Student: The target is bacterial Redox-active disulfide protein 2: MLIEVFGPGCAKCETLLRNAKAAVEQSGGDHAVVKISDYAAMAARGILSTPALAIDGQLKFQGKVASPTEILDLIKA

The starting nanobody, numbered sequentially, is: QVQLQESGGGLVQAGGSLRVSCAASGRTSDIGLMAWFRQAPGKEREFLAAMFAGGTTRYGDSVRGRFTISRDYAKNSVDLQLDGLRPEDTAVYYCAATDYVVPLRRADLYEYWGQGTQVTVSS

Co-folded model of the target and the binder:
Amino acid sequence: MLIEVFGPGCAKCETLLRNAKAAVEQSGGDHAVVKISDYAAMAARGILSTPALAIDGQLKFQGKVASPTEILDLIKA
Amino acid sequence: QVQLQESGGGLVQAGGSLRVSCAASGRTSDIGLMAWFRQAPGKEREFLAAMFAGGTTRYGDSVRGRFTISRDYAKNSVDLQLDGLRPEDTAVYYCAATDYVVPLRRADLYEYWGQGTQVTVSS
Repeated sequence: MLIEVFGPGCAKCETLLRNAKAAVEQSGGDHAVVKISDYAAMAARGILSTPALAIDGQLKFQGKVASPTEILDLIKA
Repeated sequence: QVQLQESGGGLVQAGGSLRVSCAASGRTSDIGLMAWFRQAPGKEREFLAAMFAGGTTRYGDSVRGRFTISRDYAKNSVDLQLDGLRPEDTAVYYCAATDYVVPLRRADLYEYWGQGTQVTVSS
């Protein structure tokens, strides 16, 4: 799976990125985590509130910092 | 920027052991994944082992049971213990890292690379 973390580098955005990396580590799967900071890319996805997270191109949430456990549950769903 | 420096390579007889080390410097706090690869002449880089930021380890199939990846907190390094060495283990051993998480075997996706350390196993 590809996990995309959206945000311009705020503290909440970095926390979400760290939590996503931890979730992938705990999953045991061969997944990827990347950060997207491009405002045009965020606007094109309909993101109005950062941080946001997508999995395999599907936006899962915006405007909150999910825990590693919450992100792991999304990976397993 | 992250700089990686390998050390510990050398010449060893078949059946011997070596320990190679990867020291990371620069902006290392965001590293999500560190890995060891090797490249023998005329071959593609081969994934050997990886360590996630949280300490989880993964191994390539060809080296499972013979090589051990570990972190040396005193040296701030990620080390690979090479046991039961064979002439076919002769290669340049490379350390790689990325700020993110990538599919482990995809050498082309790792952002930072060391210069490599030569390991030569005589028959």

All structures and binding outcomes here are predicted from modeled complexes, not measured.

What does Tyr100Met do in the binder's CDR3?

Tutor: Predicted binding is essentially unchanged. Tyrosine lies against the target's Leu17, Val34 and Lys35, while methionine keeps only Val34, at no apparent cost. The starting design remains the incumbent.

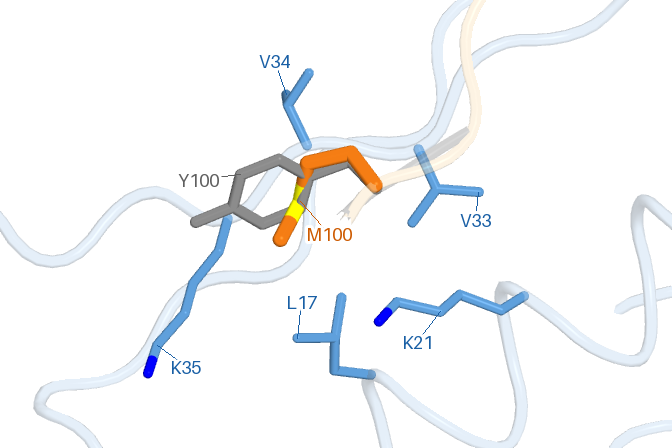
Tyr100Met near target Leu17, Val34 and Lys35, with the old side chain gray, the new one orange and target residues blue. The close-ups each come from a single predicted structure, whose polar contacts are dashed; the text counts only contacts that most of the models share.

Student: And Leu104Phe, also in CDR3?

Tutor: Predicted affinity decreases, so it is dropped. Leucine's backbone hydrogen-bonds to the target's Asp30, but the mutant cannot be placed reliably. The ring may be too bulky beside this target loop.

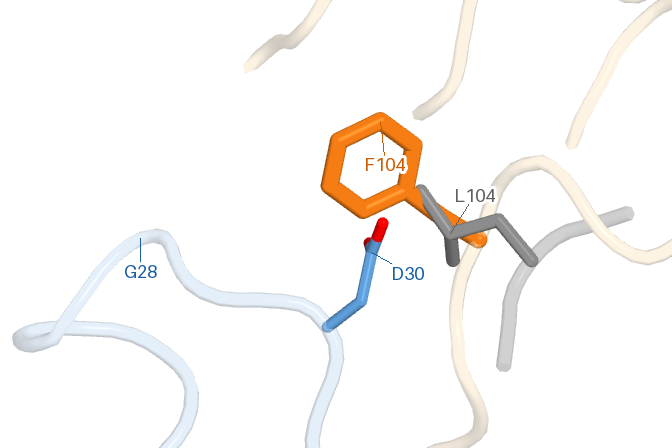
Leu104Phe near target Gly28 and Asp30.

Student: What about Val101Tyr?

Tutor: It underperforms in silico, with no dependable pose, and is discarded. Val101 rests against the target's Lys21 and Val33 and pairs backbones with Val33. A large ring might disrupt that close approach.

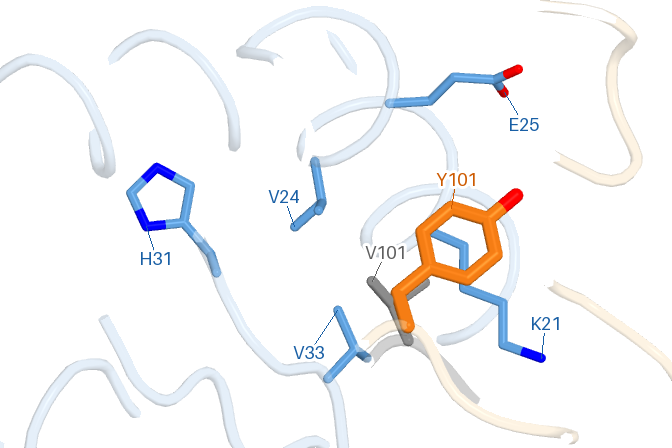
Val101Tyr near target Lys21, Val24 and Val33.

Student: How do Asp30Leu and Gly32Ser in CDR1 fare with Asp99Phe in CDR3?

Tutor: Predicted binding is reduced, and the incumbent stays. Both binder aspartates make backbone hydrogen bonds to the target's Lys21, which Gly32 grazes. The candidate's placement is uncertain, and no single mutation can be blamed.

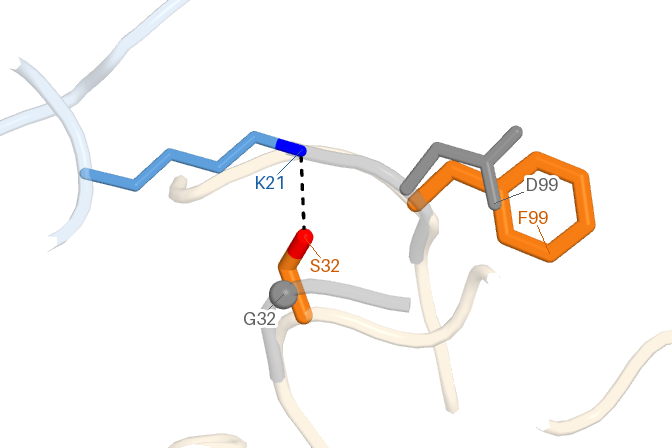
Asp99Phe and Gly32Ser near target Lys21.

Student: Suppose Phe52Tyr and Gly54Leu in CDR2 join Tyr100Met?

Tutor: Predicted binding is improved, making this the incumbent. Tyr52 sits against the target's Glu25, as phenylalanine does. Leu54 keeps the backbone bond to Glu25 and adds packing against target Ala22 and Glu25. Met100 touches target Leu17, Val33 and Val34, and binder Pro103 gains contact with target Ala32. Leucine covering more of the helix is a plausible contributor, but its effect is not isolated.

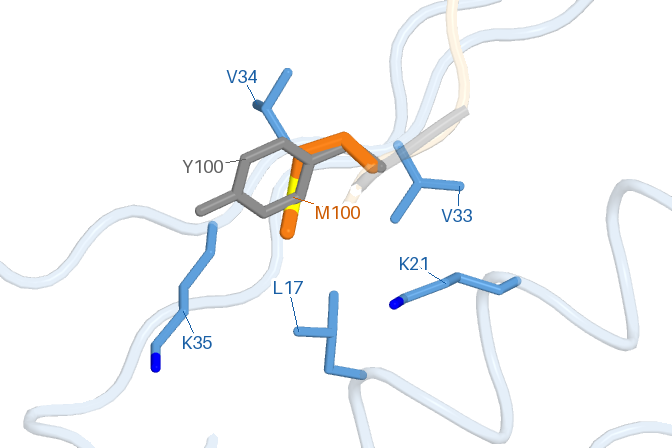
Tyr100Met near target Leu17, Val33 and Val34.

Student: What happens with Thr56Ser in CDR2 plus Asp99Tyr?

Tutor: Predicted affinity increases, and both mutations carry forward. Serine retains a hydroxyl and preserves threonine's hydrogen bonding and packing with the target's Glu25. Tyr99 keeps the backbone bond to target Lys21, while binder Met100 loses target Leu17. These contacts do not explain the gain.

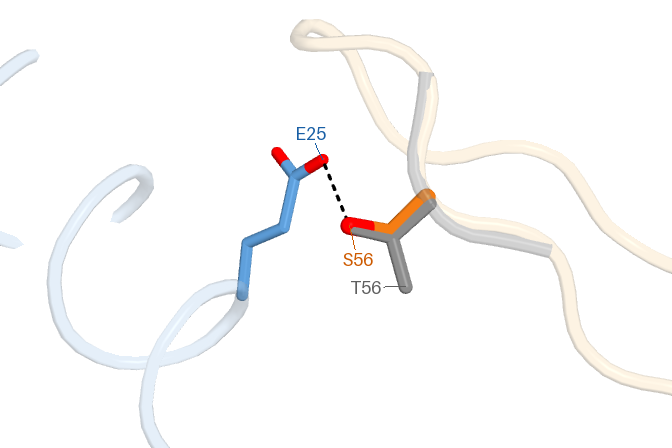
Thr56Ser near target Glu25.

Student: And Ala53Pro in CDR2?

Tutor: Predicted binding is weaker, so alanine stays. Either residue only brushes the target's Glu25. Elsewhere, binder Asp30 gains a salt bridge to target Arg18 but nears the like-charged target Glu14. Repulsion or a stiffer loop might outweigh the bridge.

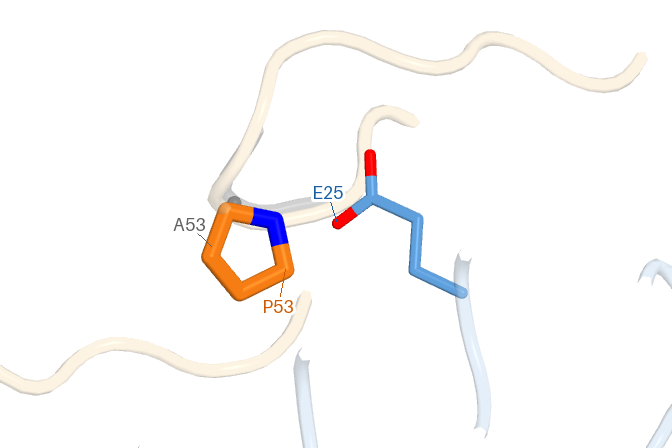
Ala53Pro near target Glu25.

Student: What of Asp30Glu, Tyr52Ile and Ser56Arg together?

Tutor: Predicted affinity falls sharply, and all are rejected. In the incumbent, Asp30's backbone bonds to target Lys21, while Tyr52 and Ser56 engage target Glu25. The candidate has no reliable pose. Arginine could complement glutamate's charge, but may not fit where a small hydroxyl does.

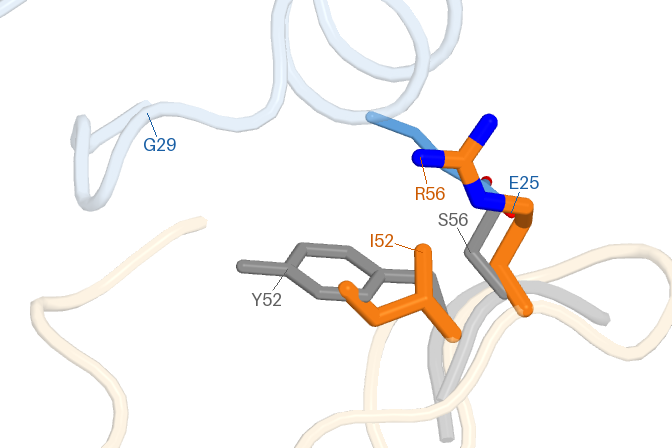
Ser56Arg and Tyr52Ile laid onto the earlier pose, near target Glu25 and Gly29.

Student: How does Met100Tyr do?

Tutor: It outperforms the incumbent in silico and replaces it. Methionine here touches only target Val34, whereas tyrosine reaches target Leu17 and Lys35. Binder Ala53 also gains a backbone hydrogen bond to target Glu25. The ring may bridge helix and strand better, though the two residues tie in the starting design, so context seems to matter.

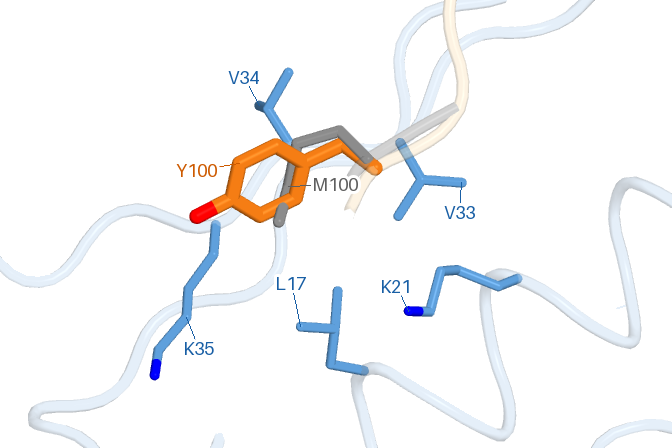
Met100Tyr near target Leu17, Val34 and Lys35.

Student: What about Ala53Pro with Arg105Ser in CDR3?

Tutor: Predicted binding is much weaker, and neither is kept. Proline gives up Ala53's backbone bond to target Glu25, and binder Tyr100 loses target Leu17. Neither residue at 105 touches the target steadily, so any effect there is probably indirect.

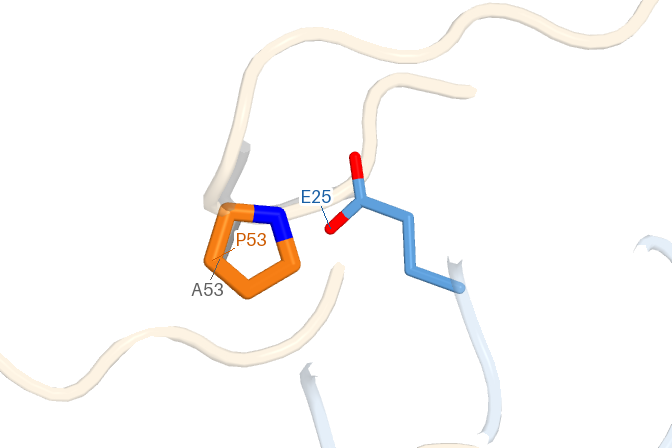
Ala53Pro near target Glu25.

Student: And Ala53Pro with Val101Ile?

Tutor: Predicted binding is about the same, so the incumbent stands. Isoleucine keeps valine's contacts and adds target Ala32. Proline, lacking a backbone NH, loses the bond to target Glu25 and only skims it and Lys21. Binder Leu104 loses its bond to target Asp30, and binder Asp30 approaches target Glu14. Gains and losses may cancel.

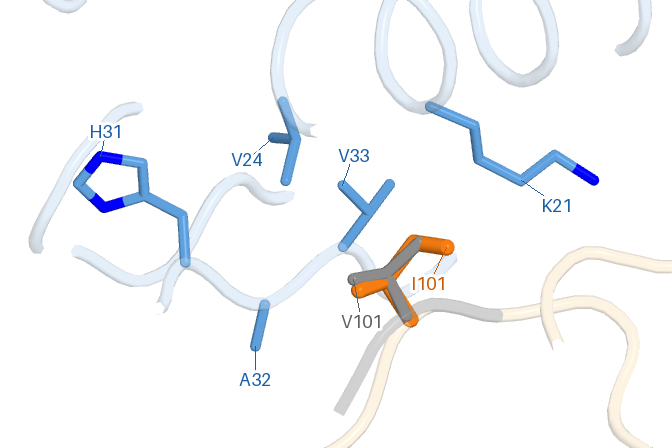
Val101Ile near target Lys21, Ala32 and Val33.

Student: What do Arg58Ser in CDR2 and Pro103Ile in CDR3 do?

Tutor: Predicted binding is greatly reduced, with no trustworthy pose, so both are dropped. Arg58 only grazes target Glu25 and Gly28, and Pro103 target Asp30 and Ala32. Such light contacts hardly explain the loss; proline may help shape the loop.

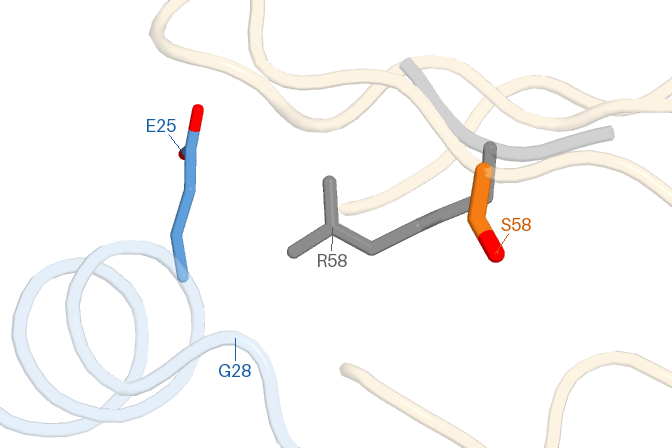
Arg58Ser near target Glu25 and Gly28.

Student: How about Gly32Leu with Leu54Glu?

Tutor: The pair underperforms badly in silico and is set aside. Gly32 lies just beside target Lys21, and Leu54 covers target Ala22 and Glu25. The candidate's pose is unresolved, but leucine could crowd Lys21, and the new glutamate could repel Glu25.

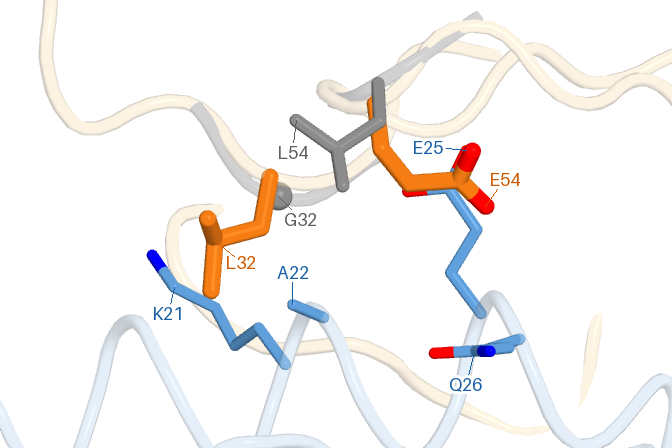
Leu54Glu and Gly32Leu laid onto the earlier pose, near target Lys21, Ala22 and Glu25.

Student: And Val101Ile alone?

Tutor: Predicted affinity decreases, so valine stays. Isoleucine again adds target Ala32 and keeps the Lys21 and Val33 contacts, but binder Tyr100 loses target Leu17. The extra bulk may nudge the loop, with a cost that depends on the accompanying mutations.

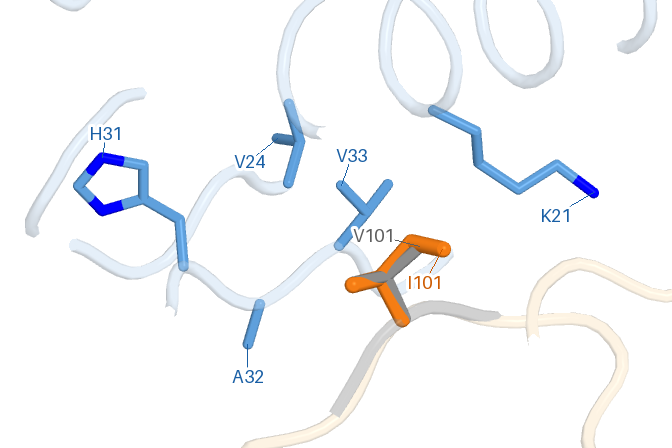
Val101Ile near target Lys21, Ala32 and Val33.

Student: What about Gly55Leu in CDR2 with Tyr100Phe?

Tutor: Predicted binding is far weaker, and the incumbent holds. Gly55's backbone bonds to target Glu25, and Tyr100 meets target Leu17 and Lys35; the candidate has no credible placement. Since methionine is tolerated at 100 without a hydroxyl, losing the flexible glycine is the likelier cause, though untested alone.

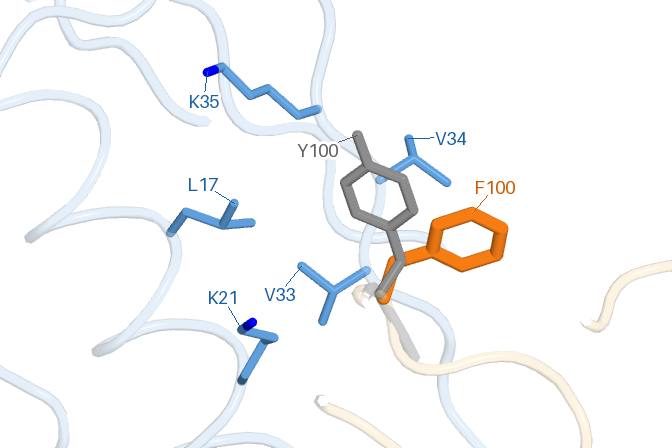
Tyr100Phe laid onto the earlier pose, near target Leu17 and Lys35.

Student: And Tyr52Arg with Pro103Leu?

Tutor: Predicted affinity drops steeply, so neither carries forward. Tyr52's ring lies against target Glu25, while Pro103 lightly touches target Asp30 and Ala32. The candidate docks too uncertainly to read its contacts. Losing either the aromatic surface or proline's rigidity could be responsible.

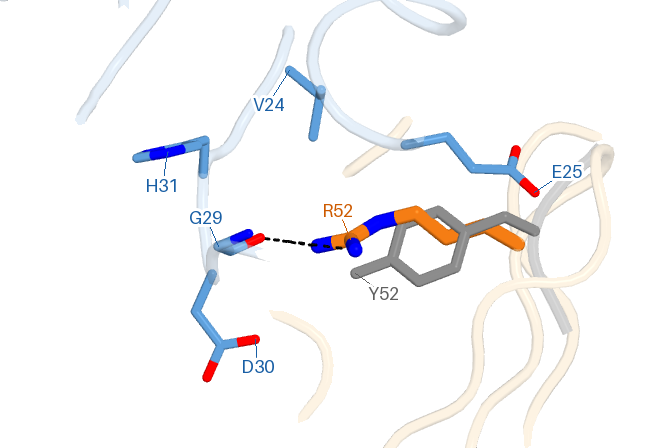
Tyr52Arg near target Val24, Glu25 and Asp30.

Student: How do Ala53Pro, Ser56Thr and Val101Ile fare together?

Tutor: Predicted binding is effectively unchanged, leaving the incumbent in place. Threonine matches serine's contacts with target Glu25, and isoleucine adds target Ala32. However, the backbone bonds from binder position 53 to target Glu25 and from binder Leu104 to target Asp30 disappear, and binder Asp30 nears target Glu14. Again, the changes may offset each other.

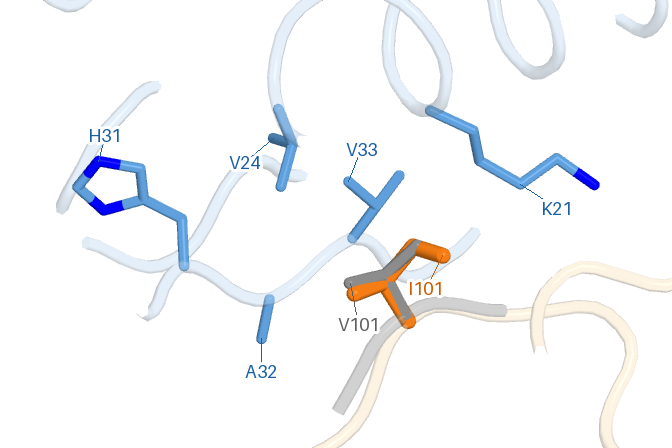
Val101Ile near target Lys21, Ala32 and Val33.

Student: Which design is best overall?

Tutor: The one carrying Phe52Tyr, Gly54Leu, Thr56Ser and Asp99Tyr, with Tyr100 restored. Its predicted binding is far stronger than the starting design's, and its interface is modeled with confidence.

Its sequence is: QVQLQESGGGLVQAGGSLRVSCAASGRTSDIGLMAWFRQAPGKEREFLAAMYALGSTRYGDSVRGRFTISRDYAKNSVDLQLDGLRPEDTAVYYCAATYYVVPLRRADLYEYWGQGTQVTVSS

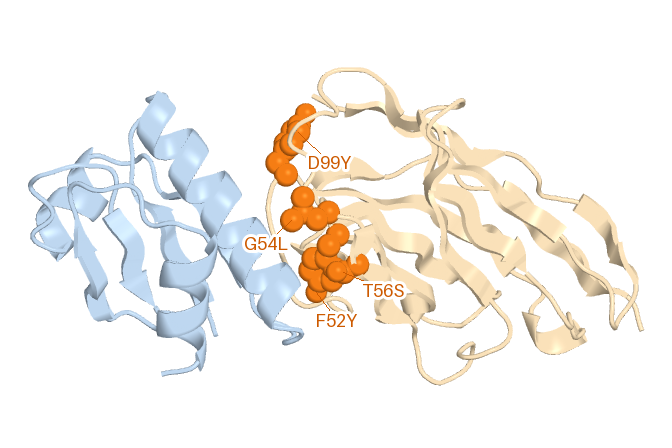
The final complex, with the target pale blue, the binder pale orange and side chains that differ from the start as orange spheres.

Student: So what does this target want from a binder?

Tutor: The predictions favor a CDR2 that wraps the target's helical Glu25, with an aromatic ring at 52, backbone hydrogen bonds from Ala53 through Ser56, a nonpolar Leu54 over target Ala22, glycine at 55 and a small hydroxyl at 56.

Target Lys21 is held by the backbones of binder Asp30 and Tyr99, so position 99 needs no negative charge. In CDR3, the models prefer Tyr100 spanning target Leu17 and Lys35, a compact Val101 pairing with the strand at target Val33, and Leu104 bonding through its backbone to target Asp30.

They disfavor more bulk at binder positions 101 and 104, and proline at 53 never yields a net gain. Replacing Gly32, Gly55 or Pro103, or putting charges at 52, 54 or 56, also looks risky, although that evidence comes only from combined mutations.